# Mutating a minibinder against a Rudanella DUF4249 family protein

The target is a DUF4249 family protein from Rudanella, or possibly one domain of it: MRKTFFALLLLLTGCDRLENFLAESKHDTIEVRIENQTGGPLTDVRVYTVQSVKVGTAYQPTRTDSVRFGDILPLTTQTGVFSEKNLRSSDGDMEIIATGSTGKRYRQRFGYFTNGHFLTATMQVQVQKDTIRFK

The starting design is a 76-residue helical minibinder: MSELQAYVEEFRRWLRDNAGASQEAFYAYLRSLYDRVGDEMFQAVMAEFHRQEGMTDPERIDRRVRYLVQLAEAAQ

In silico complex, binder last:
């Protein structure tokens, strides 16, 4: 038992060091701040948590939670909060979806969380005309 | 030793030797490696690192590799 735990701990040492760099600390919430830099209003702005869920013998990406940011005026920021209480105990990331004033769809996956725990307390999202930047 | 394994060992060594480094230094290292080996080899290195560390779920590995690519691309 203890030797097995020692071996697993040693095997996870590189992984633990990587985890330390990827996360400042584990958080039970994350504040997502979305700034509209597209030059026109964004409508129906939403962010999902997307997690691996086992279906039969395979894992499938599944939207497990969502936060509506509504409409975001040009050069303004809207803020939303996700809680780990609404997450499965698996790894995941986030997906932003928004519609620009020209009808352009903005859709992108971003971030990362592990075992249902957020790796940062905040995430900055800048929606620009031709790209989405994350901080 | 294969080219892939050599880069996996480089990455493992960097993490060990720089455990106290800042997150900014880590991002800079990721960018440096990414620029040196290119996107495809970088993804292969990161995927193989996780397999060797004992991660068996390919979806979890893929998600982490994509995030590491995003961090490397964002470092400037």
């Amino acid at each position: 038992m203890r030797k097995t735990f020692f071996a697993l701990l040693l095997l996870l040492t590189g992984c633990d060091r990587l985890e330390n760099f990827l996360a400042e600390s584990k958080h039970d919430t994350i504040e997502v701040r979305i700034e509209n830099q597209t030059g026109g209003p964004l409508t129906d702005v939403r962010v999902y948590t997307v997690q691996s869920v086992k279906v039969g013998t395979a894992y499938q990406p599944t939207r497990t939670d969502s936060v509506r940011f509504g409409d975001i005026l040009p050069l303004t920021t809207q803020t939303g909060v996700f809680s780990e209480k609404n997450l499965r105990s698996s790894d995941g990331d986030m997906e932003i979806i928004a519609t620009g004033s020209t009808g352009k769809r903005y859709r992108q996956r971003f971030g990362y969380f592990t075992n249902g725990h957020f790796l940062t307390a905040t995430m900055q999202v800048q929606v620009q005309k031709d790209t989405i930047r994350f901080k | 030793m294969s080219e892939l394994q050599a880069y996996v060992e480089e990455f493992r060594r960097w993490l060990r030797d720089n455990a106290g480094a800042s997150q900014e230094a880590f991002y800079a290292y990721l960018r440096s490696l990414y620029d040196r080996v290119g996107d495809e080899m970088f993804q292969a290195v990161m995927a193989e690192f996780h397999r060797q560390e004992g991660m068996t779920d390919p979806e979890r590995i893929d998600r982490r590799v994509r995030y590491l690519v995003q961090l490397a691309e964002a470092a400037q």

The binder's Trp14, Leu15, Phe26 and Leu68 gather around Leu18 and Phe21 on a target helix. Binder helix 4 extends toward the target's Asp91, Asp93 and Tyr112. All structures and outcomes here are computed, with no measurements behind them. Each design is compared with the parent sequence, the best one so far.

## R64V+Y67Q

Would R64V+Y67Q change predicted binding? Yes, it becomes far weaker. In the parent, Arg64 forms a salt bridge with target Glu19 and a hydrogen bond with Tyr112, while Tyr67 lies against target Leu22 and Tyr112. The variant cannot be placed reliably. Losing either the charge or the ring could be responsible.

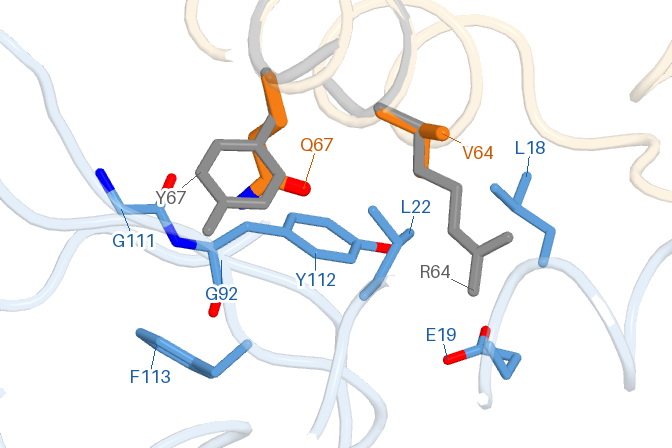
R64V+Y67Q overlaid on the parent's pose near target Glu19, Leu22 and Tyr112, with old side chains gray, new ones orange and target residues blue. Here and below, any dashes link polar atoms that lie close in one sampled model; the discussion ignores those that don't recur across predictions.

## Q23K

How does the Q23K design compare with the parent sequence? Its predicted binding is about the same. Gln23 in helix 2 hydrogen-bonds to the backbone of target Phe21, whereas lysine pairs with target Glu24. Binder Arg66 also gains a salt bridge to Asp93. Gains and losses apparently cancel, and the parent stays.

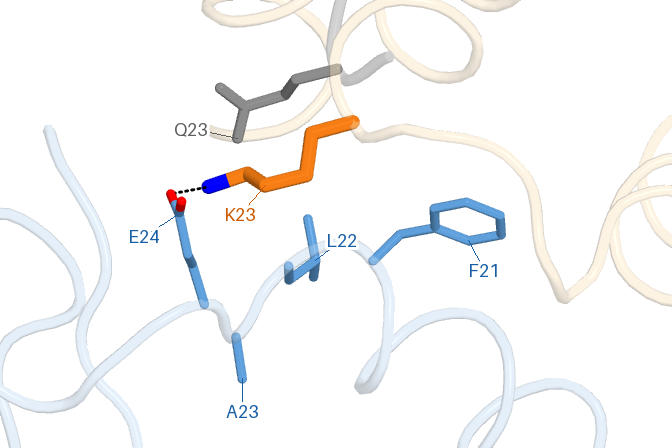
Q23K beside target Phe21 and Glu24.

## R60T

After R60T, does predicted binding go down? Yes, it does. Arg60 in helix 4 forms a salt bridge with target Asp91, which short, neutral threonine cannot replace. That loss is a likely cause, though the variant's position is uncertain.

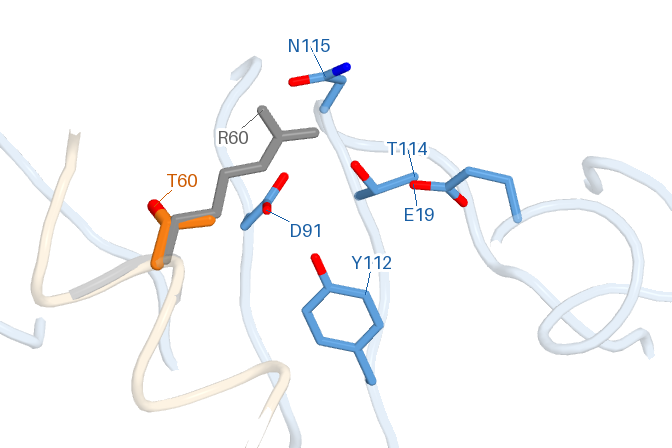
R60T overlaid on the parent's pose near target Asp91.

## L15N+R16K+L71F

Is L15N+R16K+L71F predicted to enhance affinity, reduce it or leave it alone? It reduces it sharply. In the parent, Leu15 rests on target Arg17, Leu18 and Phe21, Arg16 meets Arg17, and Leu71 grazes Leu22. No dependable pose emerges. Polar asparagine in a greasy patch is a plausible culprit, but it is not tested separately.

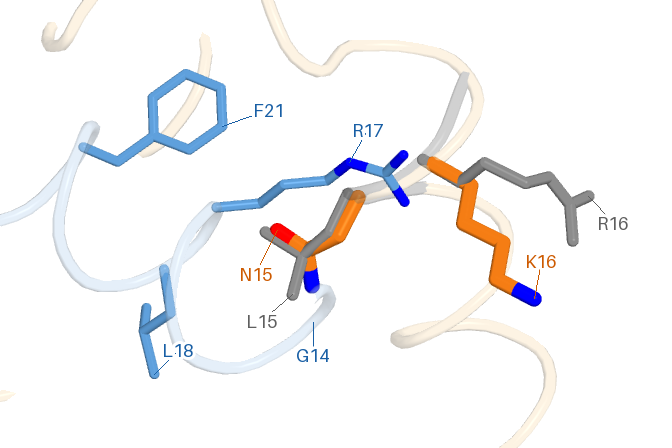
L15N and R16K overlaid on the parent's pose near target Arg17, Leu18 and Phe21.

## F26H+E53S+R60H

Does F26H+E53S+R60H help or harm modelled binding? It harms it badly, leaving no credible pose. Three parent contacts are at stake: Phe26 against target Leu18 and Phe21, Glu53's hydrogen bonds to the backbone of target Gly14 and Cys15, and Arg60's bridge to Asp91. This design cannot apportion the loss.

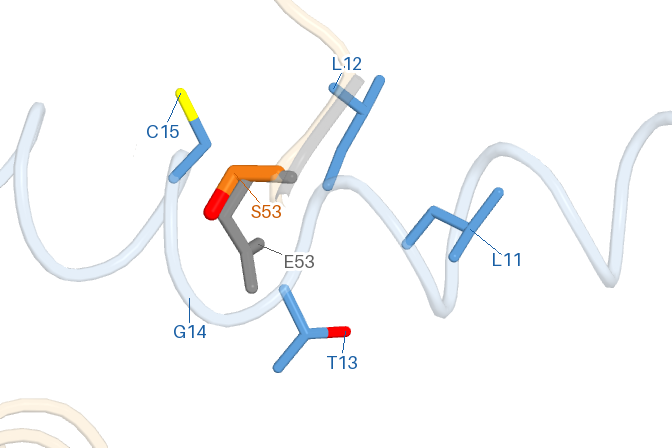
E53S overlaid on the parent's pose near target Gly14 and Cys15.

## F26H

Would F26H alone alter predicted binding? Yes, it is much weaker, and the binder finds no settled position. Histidine is smaller and more polar than phenylalanine, so it probably covers target Leu18 and Phe21 poorly. This mutation could by itself account for the preceding result.

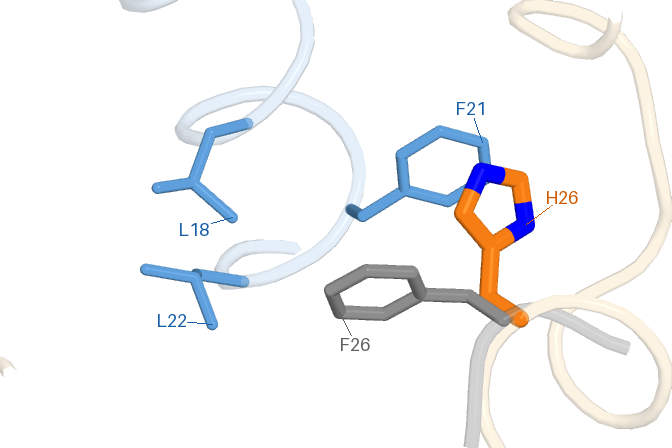
F26H overlaid on the parent's pose near target Leu18, Phe21 and Leu22.

## N18V+F26W+R66D

How does N18V+F26W+R66D bind relative to the parent sequence? More weakly, the prediction says, with an uncertain pose. In the parent, Asn18 only brushes target Phe21 and Arg66 has no lasting contact. Tryptophan may crowd Phe26's site, or Asp66 may repel target Asp93, but the effects cannot be separated.

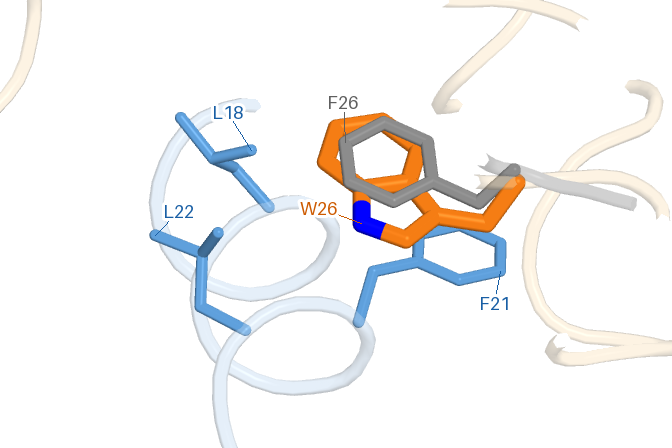
F26W overlaid on the parent's pose near target Leu18, Phe21 and Leu22.

## R16E+A75D

With R16E+A75D, does predicted binding fall? No, it rises. Position 16 in helix 1 touches target Arg17 before and after, so replacing a like charge with an opposite one may help, although no salt bridge appears. Neither Ala75 nor Asp75 steadily touches the target, and binder Gln23 gains a backbone hydrogen bond with Glu24. Neither mutation can take sole credit, and both enter the parent sequence.

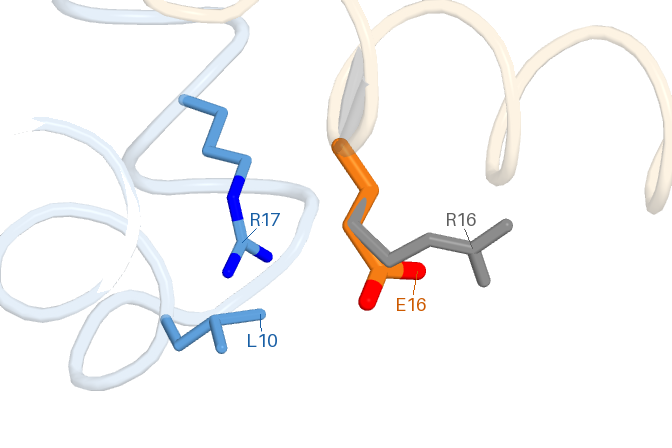
R16E near target Leu10 and Arg17, with the old binder overlaid on the new pose.

## F26W

Is F26W predicted to be affinity-enhancing, affinity-reducing or neutral? Strongly affinity-reducing, with no trustworthy pose. Tryptophan is aromatic but bulkier than phenylalanine. Together with F26H, this suggests that the space beside target Leu18 and Phe21 selects for both size and hydrophobicity.

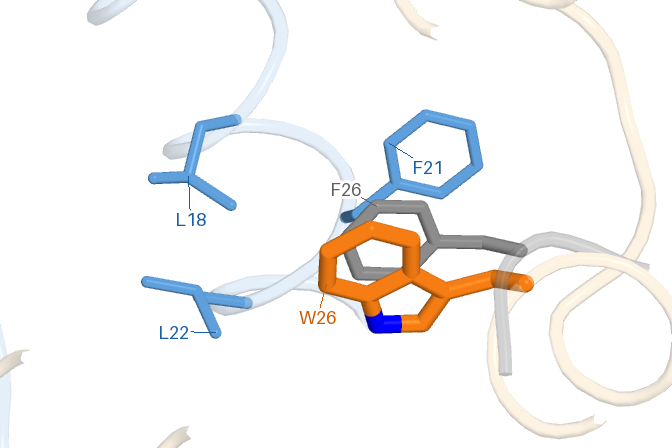
F26W beside target Leu18, Phe21 and Leu22.

## E16W

Does E16W help or harm predicted binding? It harms it. Tryptophan keeps the contact with target Arg17 and adds Leu12. However, binder Leu15 loses Arg17, Glu53 loses its hydrogen bond to Cys15, and Arg64 no longer packs against Tyr112. The ring removes a complementary charge and may shift the interface, so Glu16 stays.

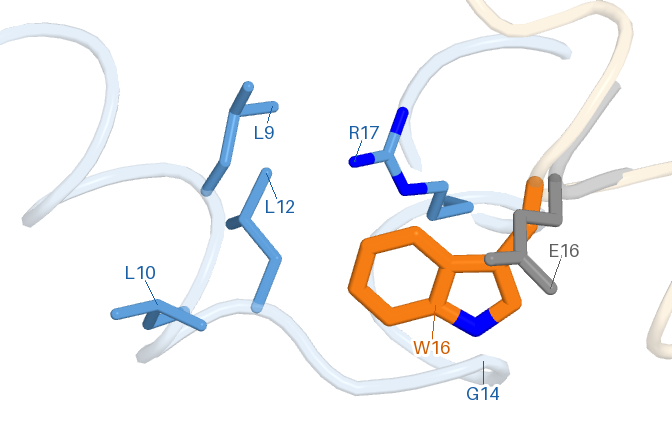
E16W beside target Leu12 and Arg17.

## Q23K with Glu16 and Asp75

Would Q23K make this parent bind any differently? Yes, more strongly in the prediction. Lysine again trades glutamine's hydrogen bonds for a salt bridge with target Glu24. Binder Arg66 now packs against Arg109, despite their like charges, and Tyr67 reaches Gly111, while His50 and Asp57 lose contacts. The mutation was neutral earlier, so its value seems to depend on the background. Lys23 joins the parent sequence.

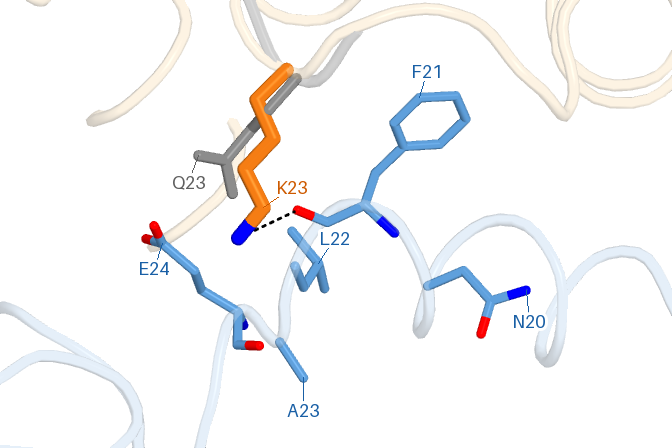
Q23K near target Phe21 and Glu24, with the old binder overlaid on the new pose.

## Y67H+D75S

How does Y67H+D75S compare with the parent sequence? It is predicted to bind more weakly. Tyr67 spans target Leu22, Gly111 and Tyr112, while the smaller histidine keeps only Tyr112. Serine also gives up a salt bridge that Asp75 makes with target Lys135 in this parent. Either loss could matter.

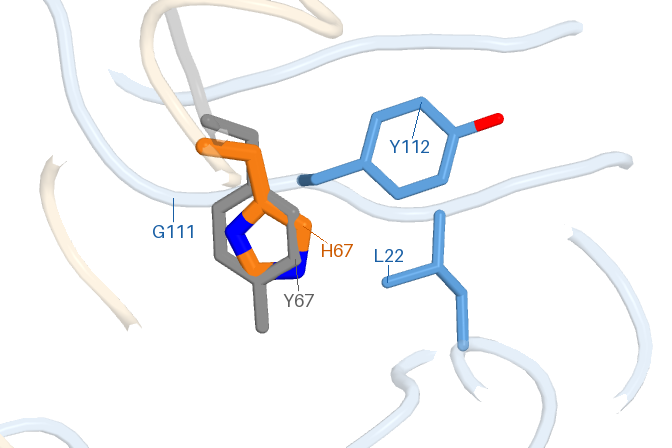
Y67H beside target Leu22, Gly111 and Tyr112.

## F49W+Q70D

After F49W+Q70D, does computed binding drop? Yes, steeply. Position 49 in helix 3 switches from target Gly14 to Leu18, and binder Glu53 loses both hydrogen bonds to the target backbone. Gln70 hydrogen-bonds to the backbone of target Gly111 and touches Phe134, whereas the shorter aspartate scarcely reaches Gly111. Both mutations may contribute.

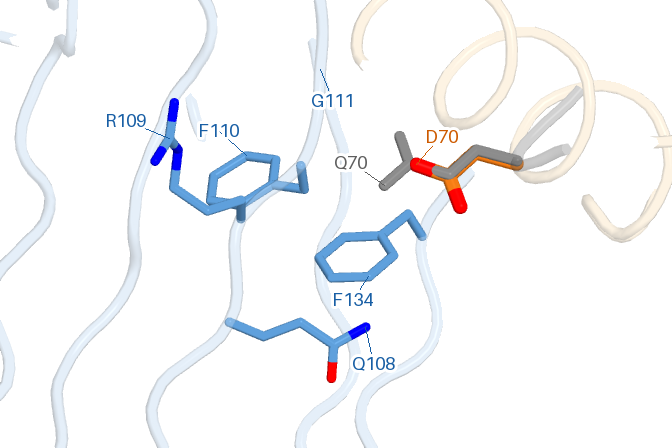
Q70D near target Gly111 and Phe134.

## R66W

Does R66W enhance, reduce or preserve predicted affinity? It greatly reduces it, and the pose becomes unreliable. In this parent, Arg66 bridges to target Asp93 and lies along Arg109. Tryptophan removes the repulsion from Arg109, but the lost ion pair or added bulk presumably costs more.

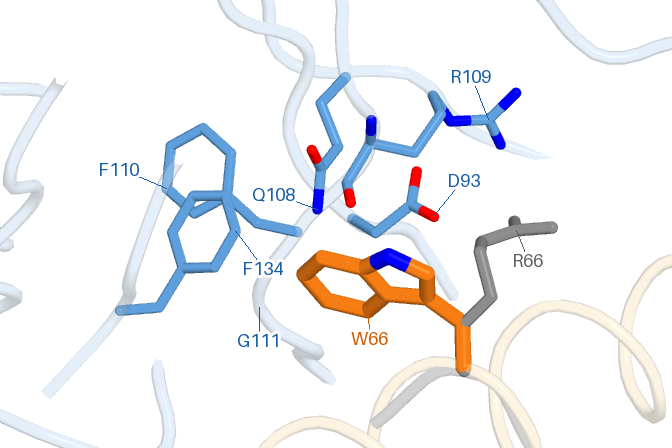
R66W overlaid on the parent's pose near target Asp93 and Arg109.

## Y67H

Does Y67H alone help or harm modelled binding? It harms it severely, with no convincing pose. This supports a need for tyrosine's reach across target Leu22, Gly111 and Tyr112. The contacts do not explain why the loss was milder alongside D75S.

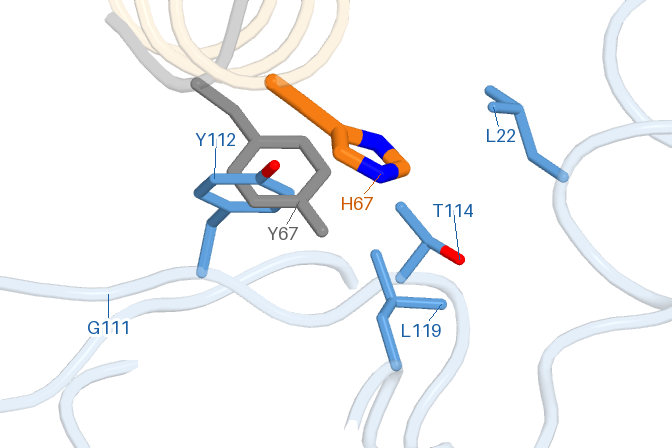
Y67H near target Leu22, Gly111 and Tyr112.

## Y27V+A47R+M55L

Would Y27V+A47R+M55L change predicted binding? Yes, it becomes stronger. Loop residue Met55 barely meets target Cys15, while leucine settles against it. Positions 27 and 47 have no steady target contact before or after. Binder Lys23 exchanges packing against Glu24 for a backbone hydrogen bond. Leu55 offers the most direct explanation, but it is not isolated, and all three mutations are kept.

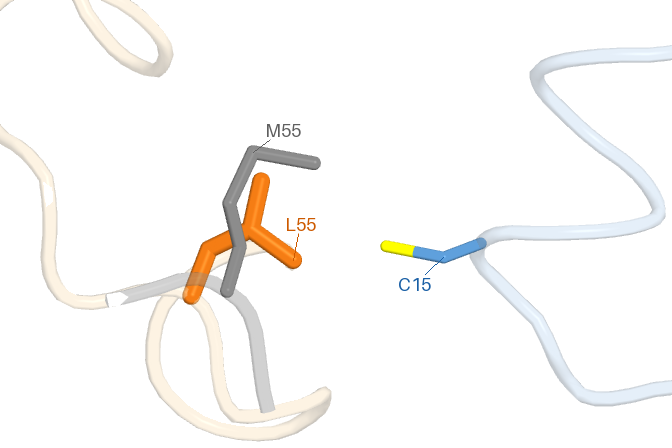
M55L beside target Cys15.

## What the target wants from a binder

The best design carries R16E+Q23K+Y27V+A47R+M55L+A75D and is predicted to bind far better than the start: MSELQAYVEEFRRWLEDNAGASKEAFVAYLRSLYDRVGDEMFQAVMREFHRQEGLTDPERIDRRVRYLVQLAEADQ

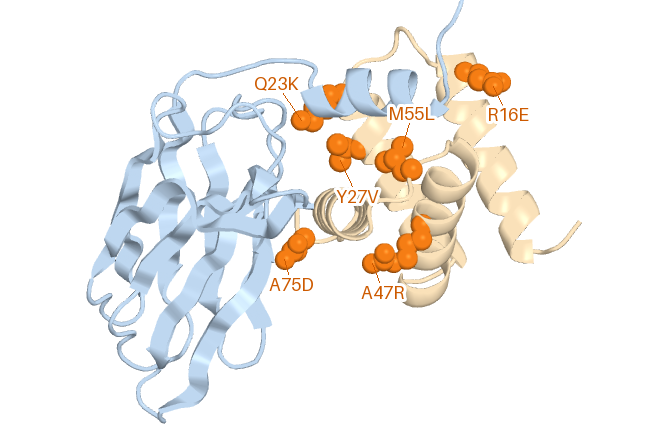
The final complex, with the target pale blue, the binder pale orange and side chains that differ from the start as orange spheres.

The predictions favor a close-fitting hydrophobic surface around target Leu18, Phe21 and Leu22, supplied by binder Trp14, Leu15, Phe26, Phe49, Tyr67 and Leu68. The evidence is clearest for phenylalanine at 26 and tyrosine at 67. The best model also keeps Glu53 bonded to the backbone of target Gly14 and Cys15, Leu55 against Cys15, and Gln70 bonded to Gly111.

They also favor complementary charge. Binder Arg60 pairs with target Asp91, Arg63 and Arg66 with Asp93, and Arg64 with Glu19, though only positions 60 and 66 are tested singly. Glutamate suits position 16 beside target Arg17, and lysine at 23 near target Glu24 helps in one background.

The predictions argue against histidine at 26 or 67, tryptophan at 16, 26 or 66, and stripping the positive charge from the arginines of helix 4 that meet the target.